# Mutating a minibinder against a Gordonia DUF1844 protein

The target is a DUF1844 domain-containing protein from Gordonia.

Target sequence: MTTPKINRQAYRDALAYLYAKLTADQDGMRAVATGCEDPVGMVDAIADMSLGLASIATTNQPRLWLDKLRDDLDPLLDAYDSRTEDGGTDAP

Starting minibinder: MSKEEKRKRKLREALREIADYIELYRAIMAALGGELSPEMLSRMRSVLEKIKKVDEMSLEELIDLFVEALDFFVDLQSEVIKKALS

Here is the predicted structure of the unmutated complex.
């Protein structure tokens, strides 16, 4: 897990959001998002939890998730390169 | 700086970070041979276009977009992880 960006409350907010989403509690999702003091930290916490979910799905071995990505590296790099904007010189 | 302006800056930063995650996970999904449904693609395009305009948004608009963007981001994560582990 990467170093979180500051406070435990961001992780609690991320978890509260995910529980609300799991139960289709739209009012709860909005309330958490509205009250969140560190939305950047909340986003980071949600991203960190995806590695935790991969660990659970792979019997607590998140390296299996990373190794699968590595095994697909050439296709991943090719896909990443092709999504790069064509220089983007005219777009603001 | 006012409390409201500080909250708007934090939300803009968070939304830009979500856009970066969306682009990364989209690329990973494509590399895994997966496809997003037409509805997911439409949501993705809508969210990304709105994020380009965050500097023009009120606090209420930023909160609404943040909820929409988070909702999409979680759904996208789920699809990518399921594809990667299937």
């Amino acid at each position: 897990m990467t170093t979180p960006k500051i406070n435990r409350q961001a992780y609690r907010d991320a978890l509260a959001y995910l529980y609300a989403k799991l139960t289709a509690d739209q009012d709860g999702m909005r309330a958490v998002a509205t009250g969140c003091e560190d939305p950047v930290g909340m986003v980071d916490a949600i991203a960190d939890m995806s590695l935790g979910l991969a660990s659970i799905a792979t019997t607590n071995q998140p390296r299996l998730w990373l190794d699968k990505l590595r095994d697909d590296l050439d296709p991943l790099l090719d896909a990443y390169d092709s999504r790069t904007e064509d220089g983007g010189t005219d777009a603001p | 700086m006012s409390k409201e302006e500080k909250r708007k800056r934090k939300l803009r930063e968070a939304l830009r970070e979500i856009a970066d995650y969306i682009e990364l996970y989209r690329a990973i999904m494509a590399a895994l041979g997966g496809e997003l449904s037409p509805e997911m693609l439409s949501r993705m395009r809508s969210v990304l276009e709105k994020i380009k305009k965050v500097d023009e948004m009120s606090l209420e608009e930023l909160i609404d977009l943040f909820v929409e963007a988070l909702d999409f981001f979680v759904d996208l994560q789920s699809e990518v992880i399921k594809k990667a582990l299937s």

The structures and binding effects described here are plausible, but all are computed rather than measured.

## Variant 1: L70→R

L70, on the binder's third helix, rests against target Y17. After L70→R, the predicted affinity for the target is lower. The variant has no reliable modelled placement, so its contacts are unknown, but a charged side chain probably suits this hydrophobic spot poorly. The starting design remains the running best.

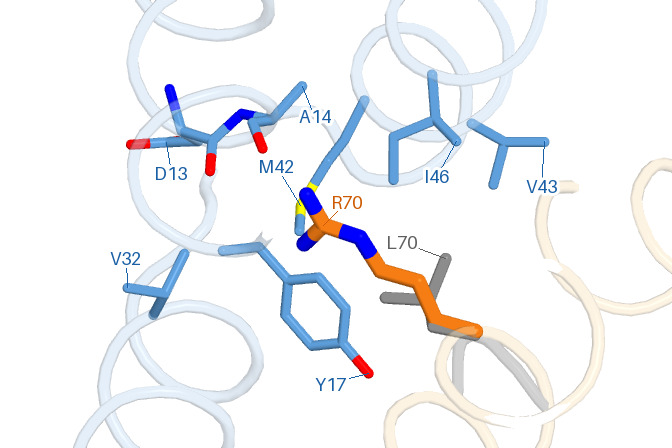
L70→R laid onto the earlier pose, with the old side chain gray, the new one orange, and target residues including Y17, M42 and I46 blue. Each close-up shows one of several predicted models, with close polar atoms joined by dashes; the text follows the consensus of the predictions, so the two can differ.

## Variant 2: A14→G

On the binder's first helix, A14 sits against target P39 and V40. Relative to the running best, A14→G is predicted to favor complex formation. Glycine only grazes target P39, V40 and V43, while binder E17 settles onto V40 and V43 and binder E13 eases off V40. Losing the methyl group may let the helix seat better. G14 is carried forward.

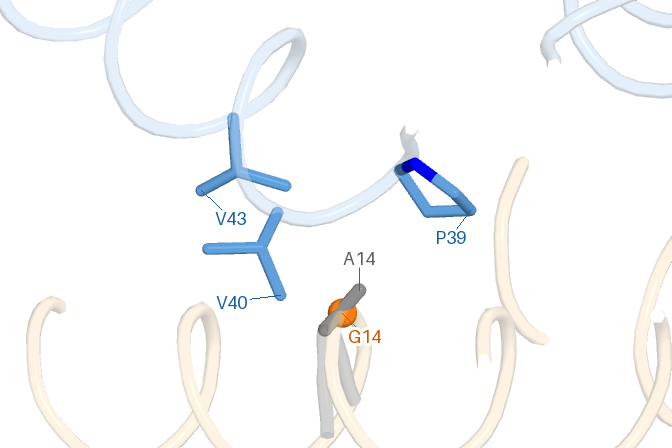
A14→G beside target P39, V40 and V43.

## Variant 3: E13→W, G14→M, Y21→H

Binder E13 and G14 brush the target around V40, while binder Y21 lies on V43 and A47 and hydrogen-bonds to D44. In the calculations, these mutations hurt binding badly. No dependable pose emerges. Crowding at positions 13 and 14 or the loss of tyrosine could be responsible, and all three mutations are dropped.

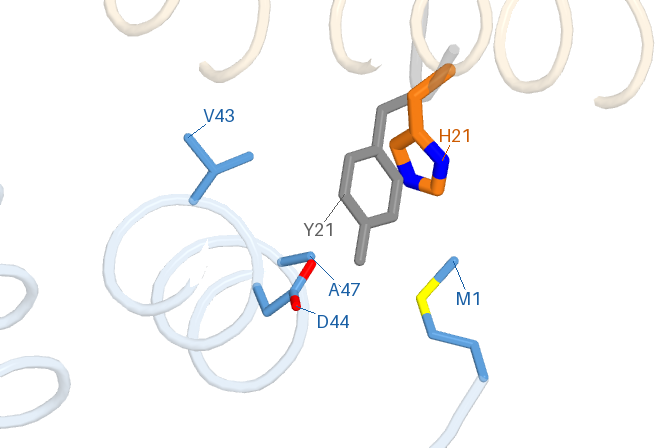
Y21→H laid onto the earlier pose, near target V43, D44 and A47.

## Variant 4: D64→Y, F66→Y, V67→I

Binder D64 forms a salt bridge with target R30, and F66 nestles among target A33, P39, M42 and V43. Binder V67 touches target M29 and R30, with a backbone hydrogen bond to Y17. The trio is predicted to be highly detrimental to binding. Its placement is uncertain, though removing a charge pair and pushing a hydroxyl into a nonpolar pocket are both plausible costs. The running best stands.

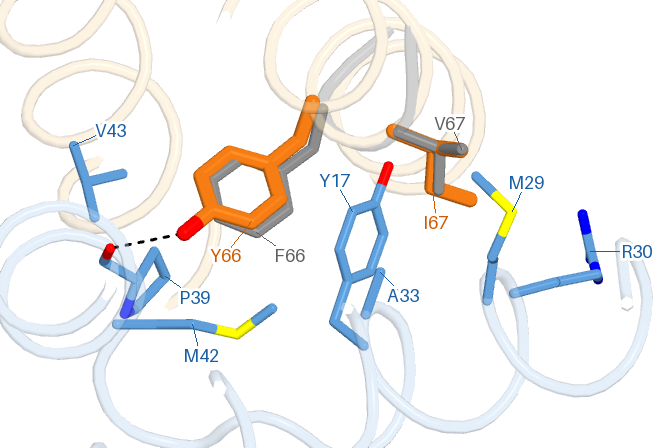
F66→Y and V67→I among target residues including M29, A33, P39 and M42.

## Variant 5: Y21→K, Y25→N, F73→M

Binder Y21 contacts target V43, D44 and A47, Y25 skims target L51, and F73 leans on target I46 and A47. After these mutations, the computed affinity is about the same.

The new lysine pairs with target D44 and still touches A47, the asparagine makes no lasting contact, and the methionine meets target V43 and I46. Binder I81 and A84 reach target W65, while Q77 loses its packing against target S50. Gains and losses may cancel, and nothing is kept.

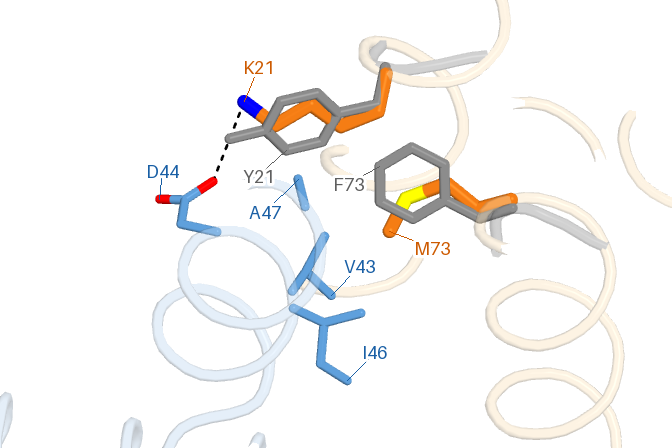
Y21→K and F73→M near target V43, D44, I46 and A47, with the old binder laid onto the new pose.

## Variant 6: E17→Q

Binder E17 lies across target V40 and V43, its negative charge close to that of D44. Relative to the running best, E17→Q seems to leave modelled complex formation unaffected. Glutamine keeps the packing and hydrogen-bonds to D44, but relieving the repulsion is apparently not enough to matter. The mutation is not adopted.

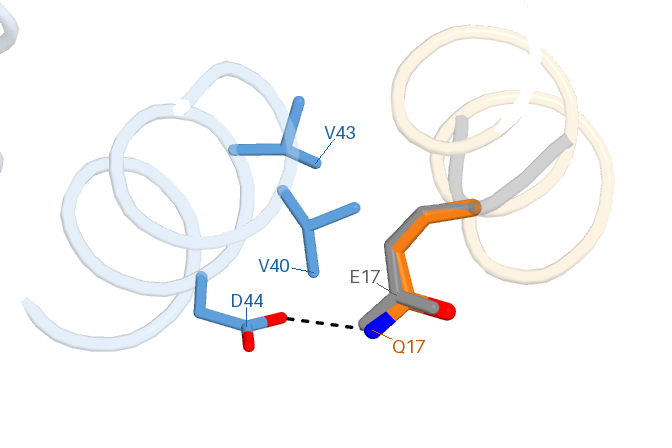
E17→Q beside target V40, V43 and D44.

## Variant 7: I63→Y, V74→D

Binder I63 touches target R30 and T34, and V74 touches target L18 and K21. When binding is computed, this pair hurts it severely. The complex cannot be placed with confidence. Burying an aspartate by a leucine is probably costly, even with a lysine nearby, though the larger tyrosine may also interfere. Neither is kept.

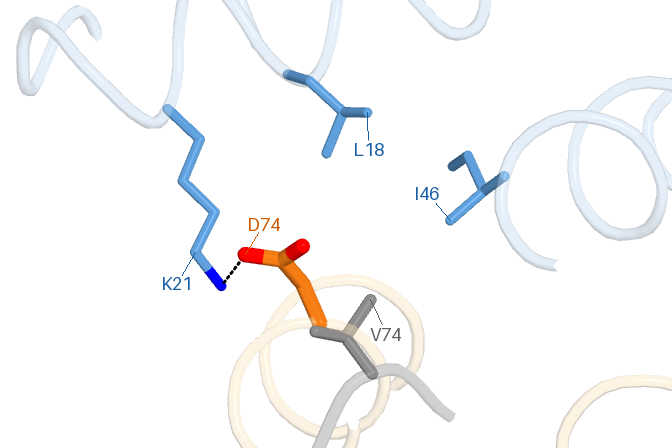
V74→D near target L18, K21 and I46.

## Variant 8: E17→R, L85→K

Binder E17 still faces the like charge of target D44, and L85, near the binder's end, grazes target A54. Relative to the running best, these mutations are expected to benefit binding.

Binder R17 forms a salt bridge with D44 while touching V43, K85 reaches target T58, and binder Y21 now also presses against D44. Turning repulsion into attraction is an appealing explanation, although K85 may contribute. Both mutations are carried forward.

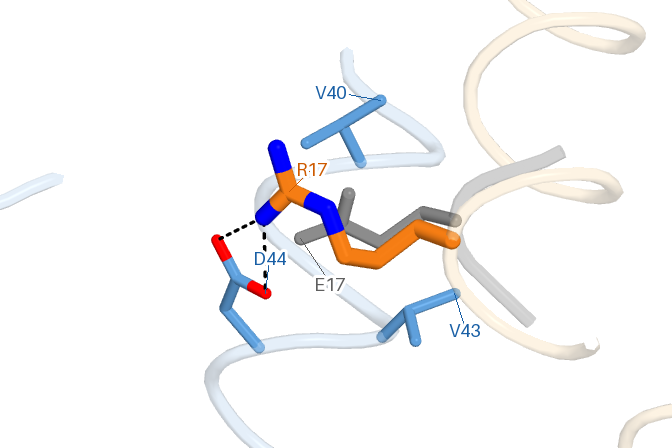
E17→R beside target V40, V43 and D44.

## Variant 9: L11→E

L11, on the binder's first helix, rests on target P39. After L11→E, the predicted affinity is lower. Glutamate still touches P39, and binder I81 gains contact with target A54. A carboxylate is probably a poorer partner than leucine for the nonpolar proline ring, so L11 stays.

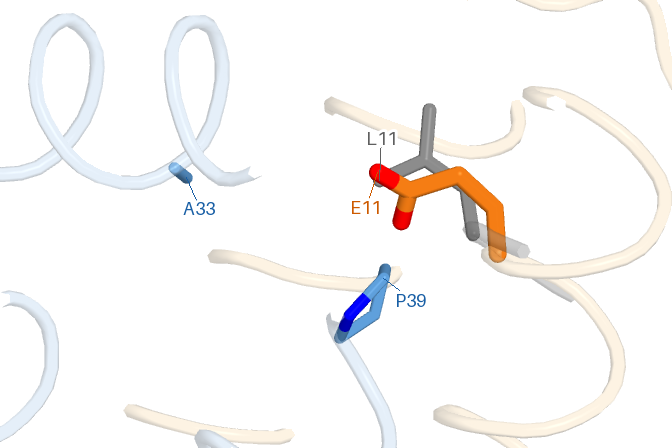
L11→E near target A33 and P39.

## Variant 10: A69→G

A69, on the binder's third helix, has no persistent contact with the target. A69→G is predicted to leave complex formation essentially unchanged. Glycine makes no lasting contact either, and new contacts from binder L70 to target M42 and binder I81 to target A54 bring no evident advantage. A69 stays.

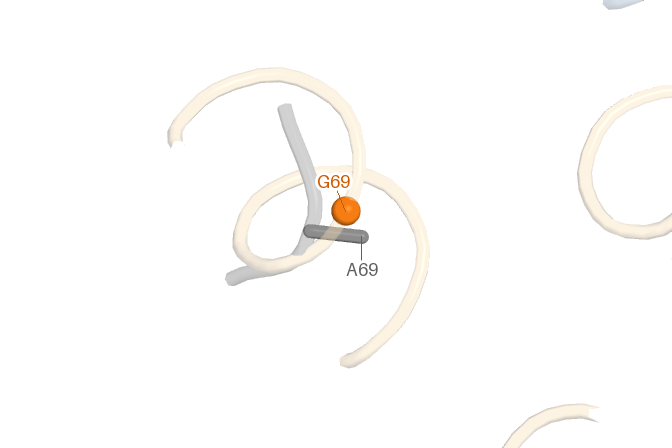
A69→G, with no target residue close enough to draw.

## Variant 11: R17→Y, E79→A, K85→A

Binder R17 pairs with target D44 and touches V43, K85 touches target T58, and E79 has no regular partner on the target. In the model, these mutations hurt binding.

The new tyrosine lies against target V40 and D44 without a salt bridge, and neither alanine engages the target. Losing the charge pair, the T58 contact or both could explain the decline. The running best is unchanged.

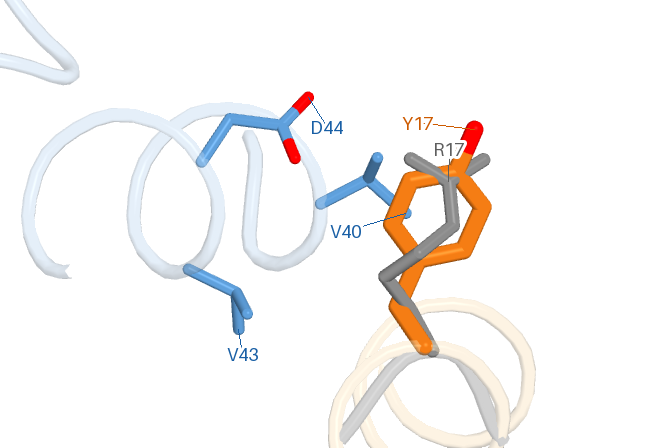
Binder R17→Y near target V40, V43 and D44, with the old binder laid onto the new pose.

## Variant 12: G14→A, Y25→E, A30→L

Binder G14 skims target P39, V40 and V43, Y25 now hydrogen-bonds to target S50, and A30 makes no stable contact. Relative to the running best, the set is predicted to be detrimental to binding.

Binder A14 again presses on P39 and V40, while E25 and L30 find no steady partner. The decline fits the earlier preference for glycine, though the lost S50 bond may matter too. None is retained.

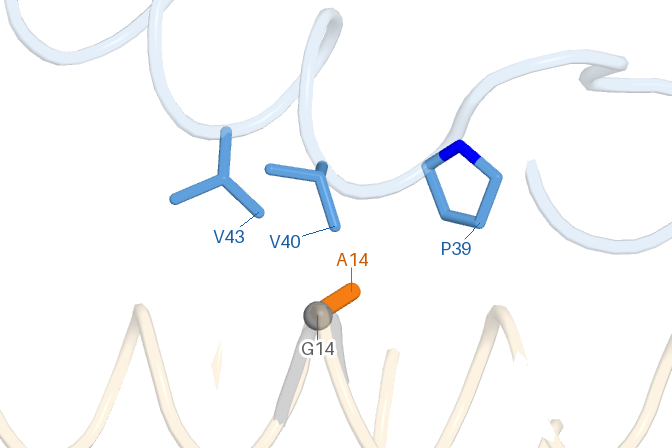
G14→A near target P39, V40 and V43, with the old binder laid onto the new pose.

## Variant 13: Y21→K, D64→N, Q77→E

Binder Y21 covers target V43, D44 and A47, and D64 pairs with target R30. Binder Q77 touches target S50 and hydrogen-bonds to the backbone of I46. After these mutations, the computed affinity is lower.

The lysine forms a salt bridge with D44 but lacks the ring's packing. The asparagine holds R30 by only a hydrogen bond, and the glutamate bonds to S50 in place of the backbone. Binder I63 and V67 also lose contacts. Several small losses may add up, and the variant is set aside.

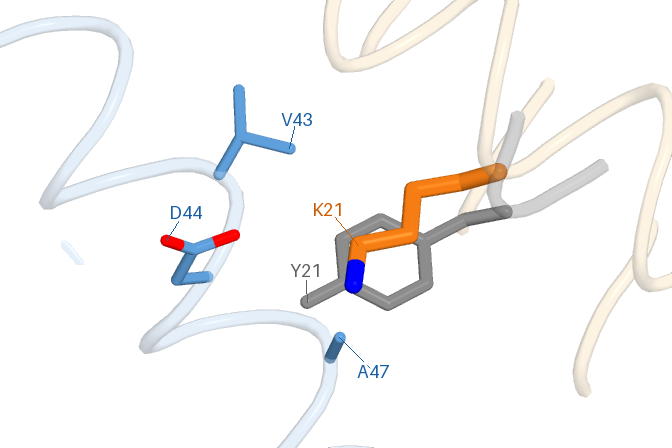
Binder Y21→K beside target V43, D44 and A47.

## Variant 14: K6→R, D71→N, V74→I

Binder K6 makes no lasting target contact. Binder D71 pairs with target K21, touches M29 and has a backbone hydrogen bond to Y17, while V74 meets target L18 and K21. Relative to the running best, these mutations seem to favor the modelled complex.

R6 stays unengaged, and N71 hydrogen-bonds to target Y17 and rests on K21. I74 spans target Y17, L18, K21 and I46, while binder F73 and Q77 lose contacts with I46. Fuller hydrophobic packing may outweigh the lost salt bridge, but no mutation is tested alone. All three are carried forward.

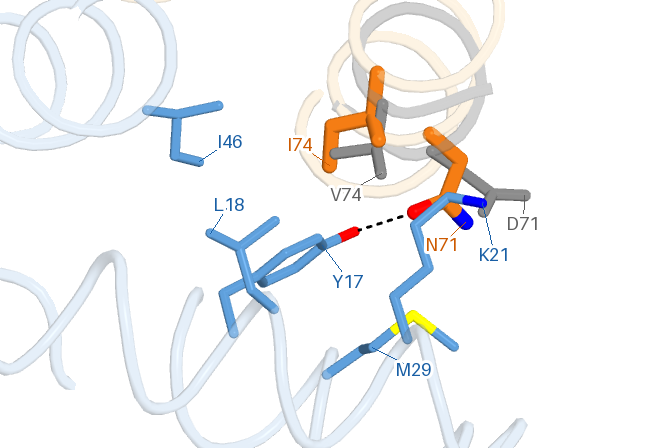
V74→I and D71→N among target Y17, L18, K21, M29 and I46.

## Variant 15: Y21→F, E60→Y, I63→Q

Binder Y21 hydrogen-bonds to target D44, E60 brushes target R30, and I63 lies against target R30 and T34. Binding is predicted to suffer greatly from this combination.

F21 keeps the packing on target V43 and A47 but cannot hydrogen-bond to D44. Y60 hardly reaches R30, and Q63 retains only T34. The missing hydroxyl and the lost R30 packing are both likely contributors. The running best stands.

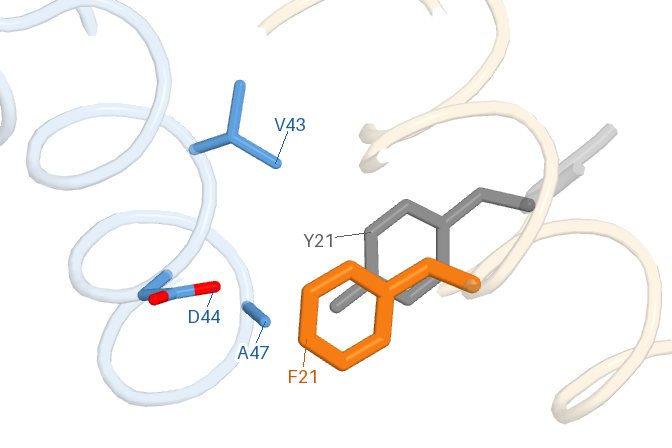
Y21→F beside target V43, D44 and A47.

## Variant 16: E13→I, I18→S

On the binder's first helix, E13 grazes target V40 and I18 rests on target V43. This pair is expected to be detrimental to binding. I13 now sits against V40, and S18 still touches V43. Small, polar serine probably covers that valine less well, although its effect is not isolated. Both mutations are dropped.

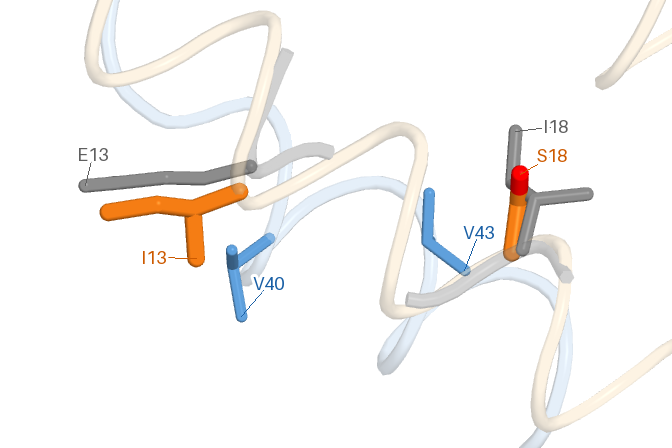
I18→S and E13→I near target V40 and V43.

## Variant 17: E60→D, I81→V

Binder E60 only just reaches target R30, and I81 touches target A54. After these mutations, the predicted affinity is about the same. D60 forms a salt bridge with R30, and V81 keeps the A54 contact. The bridge may be worth little, or the smaller valine may offset it. The variant is not adopted.

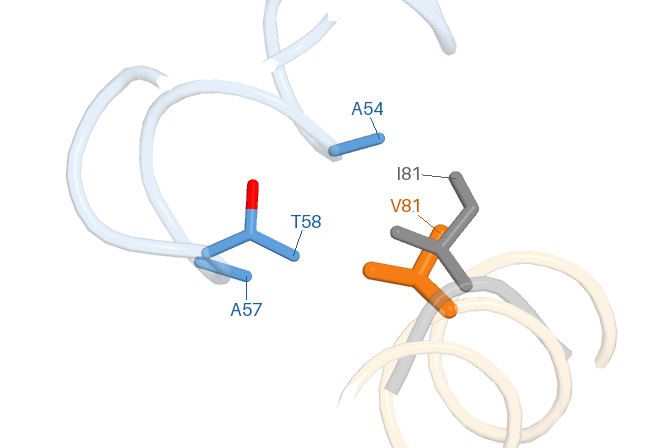
I81→V near target A54, A57 and T58, with the old binder laid onto the new pose.

## Variant 18: L24→K, E60→D, F73→M

Binder L24 has no consistent target contact, E60 skims target R30, and F73 rests on target A47. Relative to the running best, the trio is predicted to favor complex formation.

K24 remains unengaged, D60 pairs with R30, and M73 touches target V43 and A47. Binder R7 gains hydrogen bonds to the target backbone at A33 and C36, as does Q77 at L51. Flexible methionine may help the helices settle, but M73 and D60 each appeared in a neutral variant, so neither earns sole credit. All three are kept.

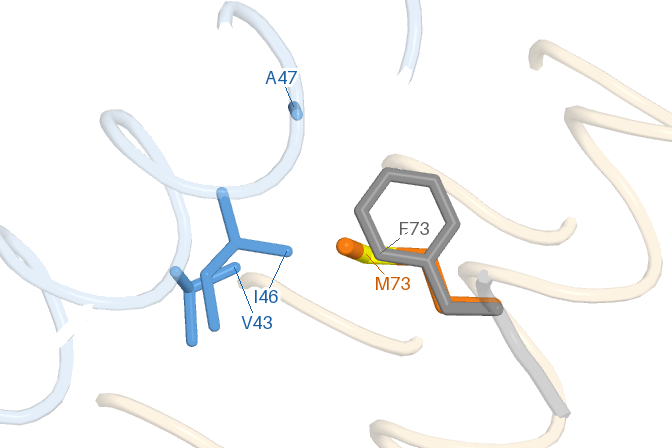
F73→M beside target V43, I46 and A47.

## What this target wants from a binder

Variant 18 is the overall best, with far better predicted binding than the start. It carries K6→R, A14→G, E17→R, L24→K, E60→D, D71→N, F73→M, V74→I and L85→K.

Final sequence: MSKEERRKRKLREGLRRIADYIEKYRAIMAALGGELSPEMLSRMRSVLEKIKKVDEMSLDELIDLFVEALNFMIDLQSEVIKKAKS

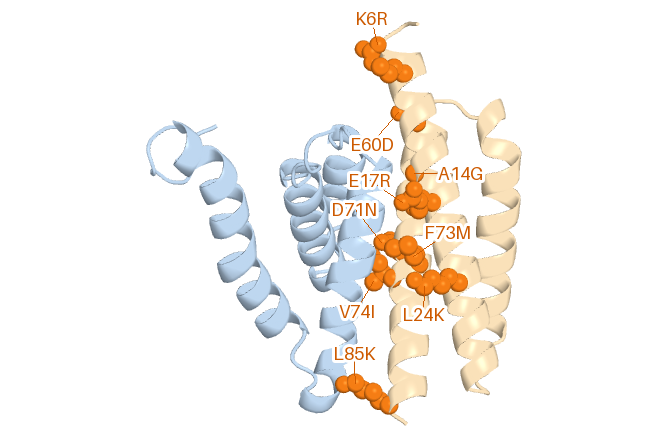
The final complex, with the target pale blue, the binder pale orange and the side chains that differ from the start as orange spheres.

The predictions favor a hydrophobic center built from the binder's first and third helices. Binder L11, I18 and F66 cover the target patch around P39 and V43, while L70, M73 and I74 extend that cover over target Y17, I46 and A47. Binder I63 lies on target R30 and T34. At binder position 14, opposite target P39 and V40, glycine is preferred even to alanine.

Around that center, the models favor complementary polar groups. Target D44 takes a positive charge from binder R17 and a hydrogen bond from Y21, and target R30 takes the acidic D60 and D64. Binder N71 bonds to target Y17, D75 pairs with target K21, and binder R7, Q77 and K85 hydrogen-bond to the target's backbone.

The clearest things to avoid are glutamate at binder position 11 and arginine at 70. With less certainty, because these mutations came in groups, the predictions also disfavor bulk at 14, polar replacements at 18, 63, 66 and 74, and giving up the polar contacts with target D44 and R30.